The starting design was a nanobody modelled against a helical stretch of 1-acyl-sn-glycerol-3-phosphate acyltransferase from Micrococcales. Every structure and binding outcome here was computed, and none was measured.

The target: MAARSRGQRVQPDDIYRWGPIWSRRVGWALDHLWWNTEVHGAANVPTTGPVIIASNHTGIVDGPVLHGALPRGSHVLVKQEFFDSKIGFLMTWAGQIPVDRASGRAALAVAKAMLDEGRVVGIFPEGTRGRGDVSEVRAGVAWLAVNTGAPVVPAACLGTRRSGDTRGYVPPPRAKLHVVLGEPIPMAMPDGATRRERMSHAMDAIGAGLAAHVATAVALTGVALPASASDPTTAGSGPDPVGPIDSVGLAPGEKGE

The starting nanobody, numbered sequentially along its chain: QVQLQESGGGLVQAGGSLRLSCVASGRPISKYVMVWFRQAPGKERKFVAAIYREYTFYAESVKGRFTISRDNAKNTVHLQMNSLKPEDTAVYYCHSYDEDDEPQYWGKGTQVTVSS

Co-folded model of the target and the binder:
Amino acid sequence: MAARSRGQRVQPDDIYRWGPIWSRRVGWALDHLWWNTEVHGAANVPTTGPVIIASNHTGIVDGPVLHGALPRGSHVLVKQEFFDSKIGFLMTWAGQIPVDRASGRAALAVAKAMLDEGRVVGIFPEGTRGRGDVSEVRAGVAWLAVNTGAPVVPAACLGTRRSGDTRGYVPPPRAKLHVVLGEPIPMAMPDGATRRERMSHAMDAIGAGLAAHVATAVALTGVALPASASDPTTAGSGPDPVGPIDSVGLAPGEKGE
Amino acid sequence: QVQLQESGGGLVQAGGSLRLSCVASGRPISKYVMVWFRQAPGKERKFVAAIYREYTFYAESVKGRFTISRDNAKNTVHLQMNSLKPEDTAVYYCHSYDEDDEPQYWGKGTQVTVSS
């Protein structure tokens, strides 16, 4: 496998297949030694064959946190700017898949190649860090699911960014984080569906399934998503609801519908 | 404010059926994720089933036996539980997720006991 220069399309041969072996263990150490990550539902990830892990995305560390929480090594689609940093060679050696605006289609082709080899691919269907409530799903995850037939396992990363934190926030040492892995999202279509119908259905099912899973994960852990305030940090921090899961909810706030 | 009230629990023999209901007030359930959880004595609360829009989701342990549905006109979510097993014995809770990071809404729970 060869490193590529900036601006060239990523190719399947650029991805180190052995990279996830060591990098998952590094992710594990970050999750359990540096931070204090609880992993729920790891048994929901098929032990063999291709798997798409679709996760909400709120914090800059969601990639390594997710990767280290999985029971198998994975190839995560990661923004190109992380590969361009001084330590970006570690991302390359870890076997992760770079994505930018110029290489998005190429990155999906590489992800498909990994899935065709029976590997695990991690993807953040929202395409960017946000509230993590899965308000929109990009076509890339649906394209992978339709074209590979790989099961889509929803994941929720919680606690990696809190209300009022910037998008570049890095949790302090020993911070309590959560990764919640759910049952594969049902996406079956009747025979005879057109490709466009399969794509549209997959997008909608993945979006709904991940949204339902994130809601379930919030309820299970008691860890709230970041507030829906503007992109700049906003002084709207409420109490962190990391507490008793069995608590009855308080009066509702603004719901936005 | 949102209030949830579960009903329909009881004692049933293995292989029997029960239908749980969760009546919501304060918000239309059609716009939110509605989830059933269960908690056995001394155990952690576990996911059972969820409904969002036209999609339903189930834990593997209940798939094929339980059916979640909703009645938007009555603002009620149902959990039809068939082929009950002693392992299904638990308090069943209805839950509604609020997107605005407000505290989560839970019902008080309804006891389901399955005797062998």

The binder's CDR2 lay over the target's D204 to A212, while CDR1, CDR3 and framework side chains covered the alanine-rich surface onward to A219. CDR3 also reached a target loop at R131 and D133. Each trial made one or two swaps in the best design so far, the reference.

The first trial assessed Y58F with Y97M, and the binder was predicted to underperform the reference. Binder position 58 grazed the target's E183 either way. M97 kept the tyrosine's contacts with A215 and V218 and added L225, while the pose shifted. The extra reach brought no net gain, though neither swap could be blamed alone.

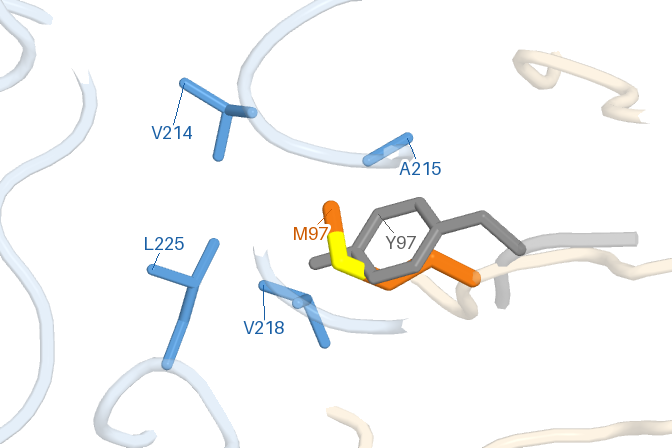
Y97M beside the target's A215, V218 and L225, with the old side chain gray, the new one orange and target residues blue. Here and below, any dashes link polar atoms that lie close in one sampled model; some don't hold up in repeat predictions, and the text doesn't count them.

The F57I variant was expected to be far less able to bind. The binder's F57 had rested on the target's P186, A208, G209 and A212, and with isoleucine no reliable pose emerged. Such small residues leave a shallow surface, which a flat ring probably covered better than a branched chain.

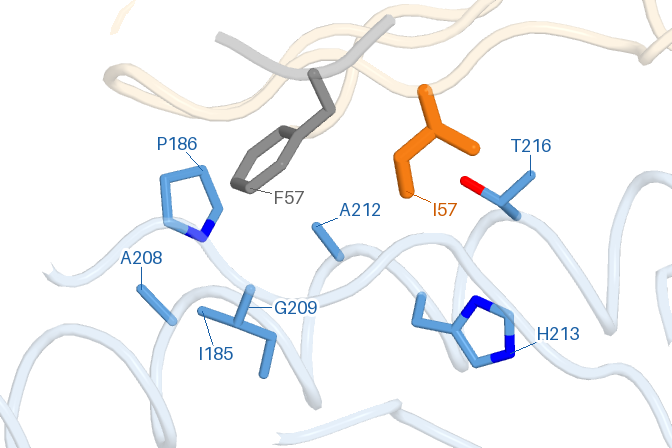
F57I with the target's P186, A208, G209 and A212.

Against the target, the P28Y form was computed to perform on a par with the reference. Neither side chain at this CDR1 position made lasting contact. The pose moved and the binder's Q104 left the target's V218, at little apparent cost. The proline stayed.

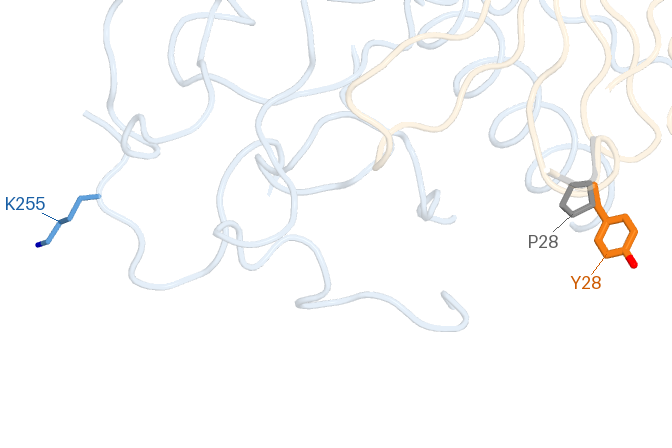
P28Y with the target's K255.

With Y32F and D98E together, the reference remained the better predicted binder. Neither position held onto the target before or after. The binder's E99 moved away from the like-charged D133, which might have been expected to help, so the contacts did not explain the result.

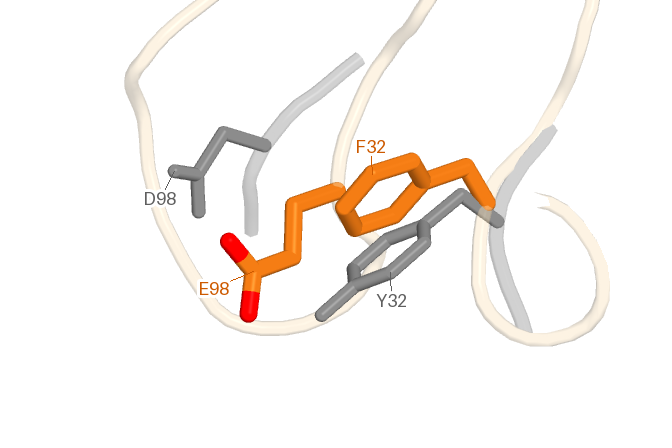
Y32F and D98E, with the old binder laid onto the new pose and no target residue close enough to draw.

Next came E102Y, predicted to underperform the reference by a wide margin. This CDR3 glutamate had no steady target contact, yet with tyrosine the complex could not be placed confidently. The charge may have mattered to the loop or its surroundings, but no lost contact showed that.

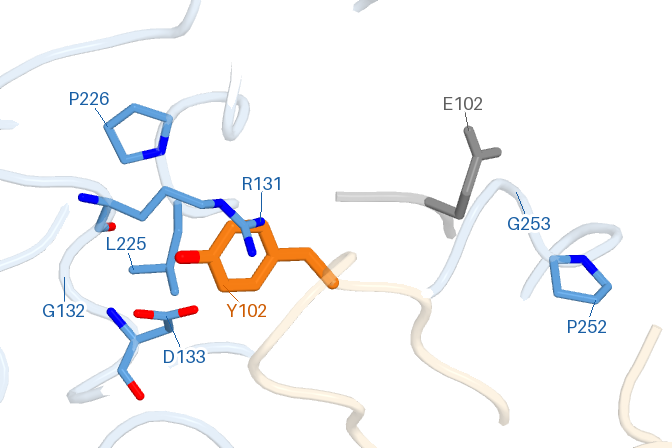
E102Y laid onto the reference pose, near the target's R131, G132 and D133.

The Y55F variant was expected to be better able to bind. The binder's tyrosine had lain against the target's D204, A205 and A208, and phenylalanine kept these while also reaching H201. Removing the hydroxyl plausibly let the ring settle closer without burying a polar group. This design became the reference.

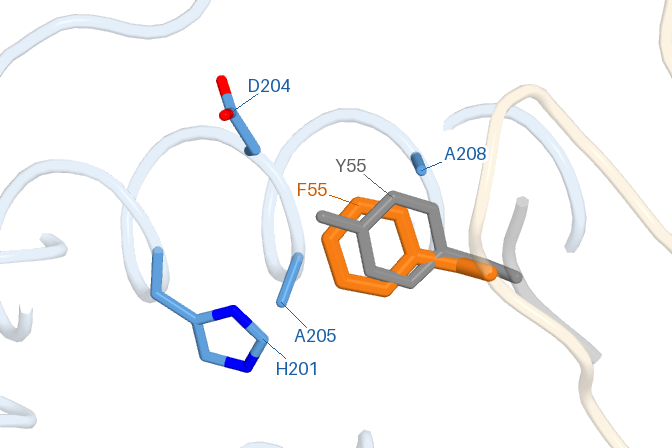
Y55F with the target's H201, D204, A205 and A208.

The form carrying Y52Q and Y97F performed far worse than the reference in the prediction. The binder's Y52 had covered the target's A208 and A211, but glutamine held only A208. F97 added L225, as methionine had. In the shifted pose, the binder's V33 gained A211 and its E99 drew away from D133. Losing the ring at 52 was a plausible cause, though it was not isolated.

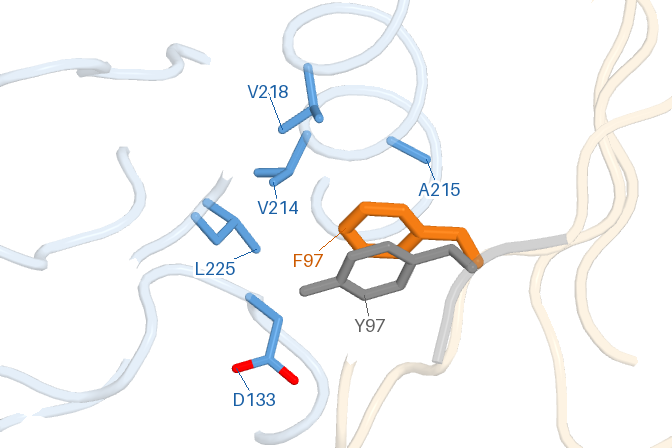
Y97F near the target's A215, V218 and L225, with the old binder laid onto the new pose.

F55L left the reference as much the better modelled binder. Where phenylalanine had spanned the target's H201, D204, A205 and A208, leucine gave no dependable pose. Since tyrosine and phenylalanine both sat here, the position seemed to need an aromatic face, beyond mere hydrophobicity.

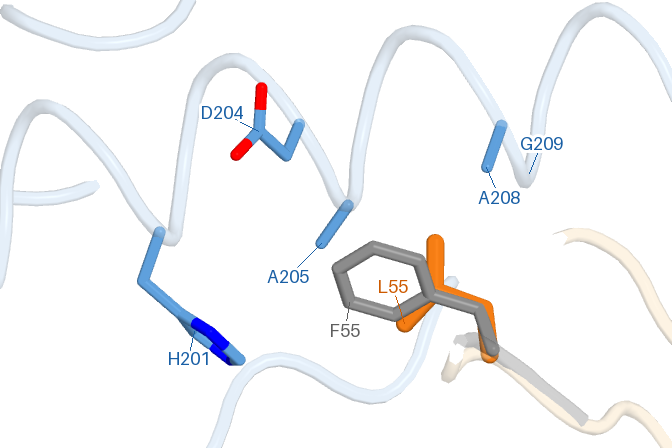
F55L laid onto the reference pose, with the target's H201, D204, A205 and A208.

The following trial assessed Y52L with T56D, and the binder was predicted to fall short of the reference. Like glutamine, L52 kept the target's A208 and lost A211. D56 gave up threonine's faint touch on P186, and the pose moved. Polar or greasy, a smaller residue at 52 covered less helix, although T56D may have shared the blame.

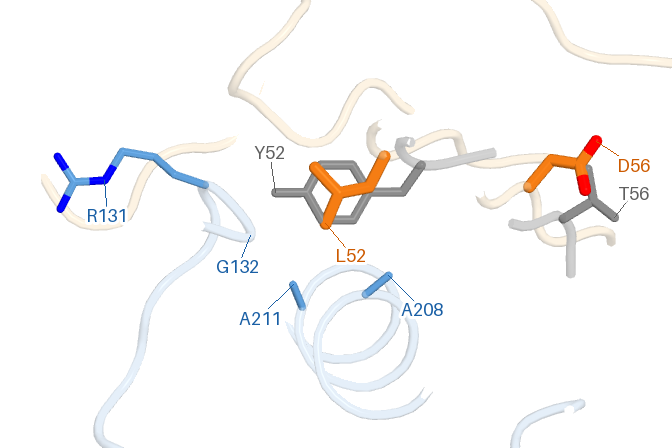
Y52L and T56D, with the target's R131, G132, A208 and A211.

The variant with T56Q and Y97I was expected to bind far less well. The binder's T56 had only brushed P186, whereas Y97 had rested on A215 and V218, and the pair left no trustworthy pose. Isoleucine may have been too short to replace the ring, but the two effects could not be separated.

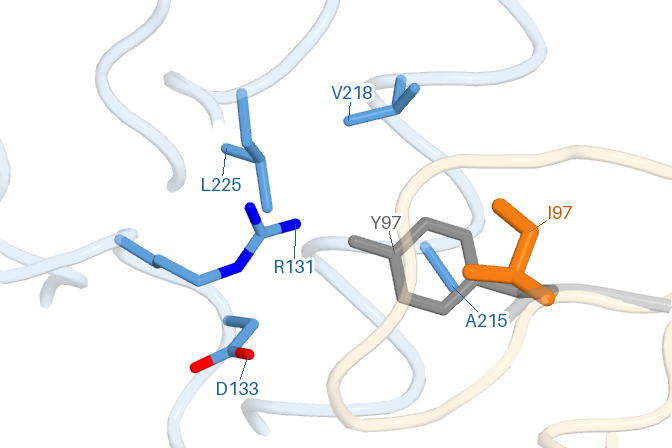
Y97I laid onto the reference pose, near the target's A215, V218 and L225.

Against the target, the form with E99L and D101S was computed to perform better than the reference. The binder's E99 had made a backbone hydrogen bond to R131 while pressing its negative charge against D133. Leucine kept that bond and the packing on D133, removed the like charge and added A211. Position 101 made no steady contact either way. Position 99 thus offered the likelier explanation, and both swaps were carried forward.

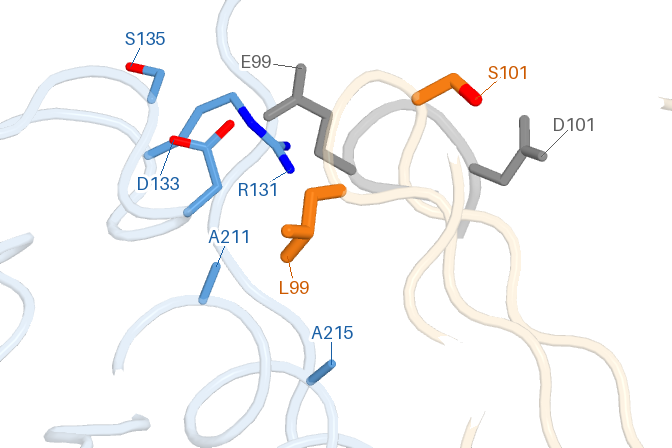
E99L and D101S, with the target's R131, D133 and A211.

With F57L and Y58M, the reference stayed far ahead in predicted binding. L57 kept the target's P186 and G209 but lost A208 and A212, and M58 no longer grazed E183. As the pose shifted, the binder's V33 gained A211, its F37 lost L220 and its E54 left D204. The result echoed F57I, again suggesting that an aliphatic chain could not stand in for the ring.

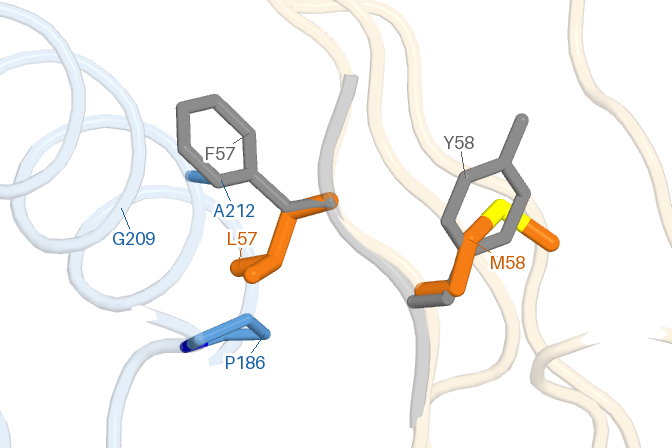
F57L and Y58M near the target's P186, G209 and A212, with the old binder laid onto the new pose.

F57D was assessed alone, and the binder was predicted to fall well below the reference. The ring's packing on P186, A208, G209 and A212 gave way to no credible pose. A short, charged side chain presumably had little to offer this nonpolar patch.

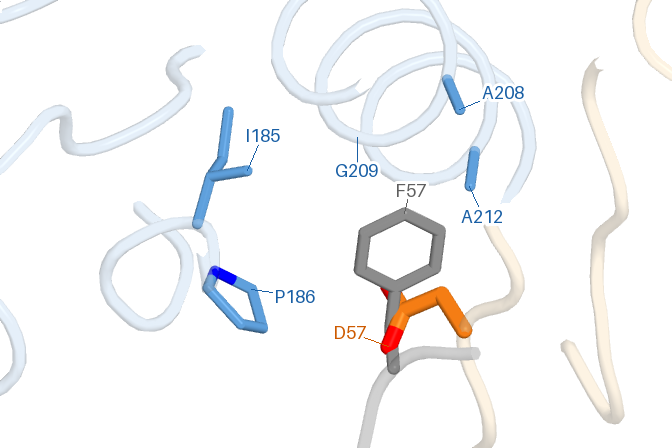
F57D with the target's P186, A208, G209 and A212.

The variant combining Y58W and L99N was expected to be less able to bind. Tryptophan merely skimmed E183, as tyrosine had. In an altered pose, N99 still met the target's D133 but lost A211 and the backbone bond to R131. This hinted that leucine had supplied useful packing as well as neutrality, though Y58W might have contributed.

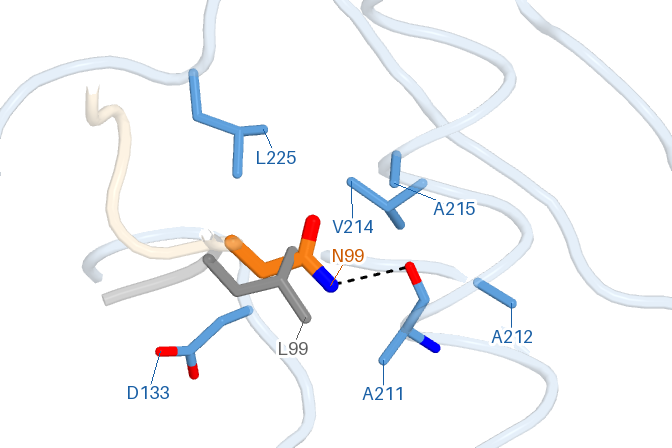
L99N near the target's D133 and A211, with the old binder laid onto the new pose.

The form with Y32D and E54G performed better than the reference in the prediction. The binder's E54 had sat close to the target's negative D204, while glycine made no steady contact. Position 32 stayed clear of the target, and the pose shifted. Relief of repulsion was a reasonable reading, although neither swap was tested alone. Both were kept.

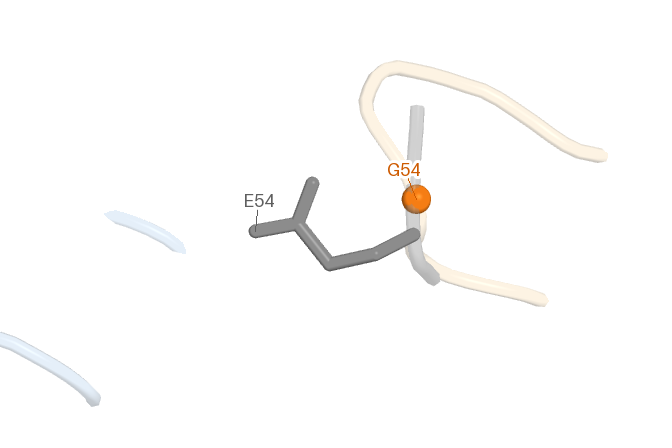
E54G, with no target residue close enough to draw.

That design was the best overall, carrying Y32D, E54G, Y55F, E99L and D101S. It had a confidently modelled interface and was predicted to bind far better than the start.

Its sequence: QVQLQESGGGLVQAGGSLRLSCVASGRPISKDVMVWFRQAPGKERKFVAAIYRGFTFYAESVKGRFTISRDNAKNTVHLQMNSLKPEDTAVYYCHSYDLDSEPQYWGKGTQVTVSS

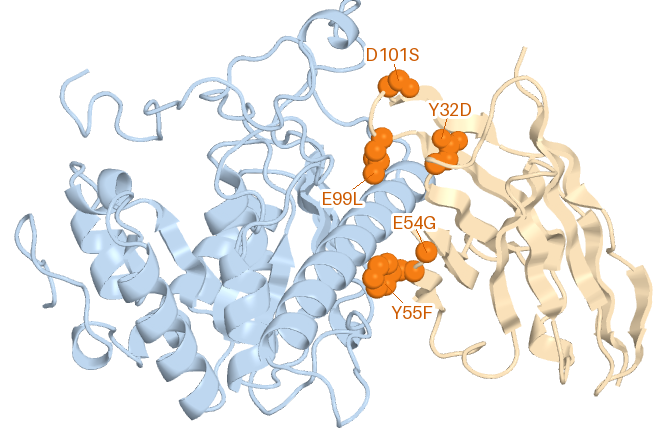
The whole final complex, with the target pale blue, the binder pale orange and side chains that differ from the start as orange spheres.

So what did this target want? The predictions favored aromatic rings over its small helical residues, most clearly the binder's F55 and F57. Y52 over A208 and A211, and Y97 over A215 and V218, also seemed worth keeping, though they were only changed in paired swaps. The binder's V33, F37, F47, H95 and W106 covered the helix from A212 to L220 and were never varied.

Around that core, the predictions favored leucine at binder position 99 and keeping E102, which formed a salt bridge with the target's R131 in the final model. They leaned against acids at 54 and 99, beside the target's D204 and D133, although like charges persisted at the binder's E60 and D100. Above all, they disfavored trading the CDR2 rings for smaller aliphatic, polar or charged side chains.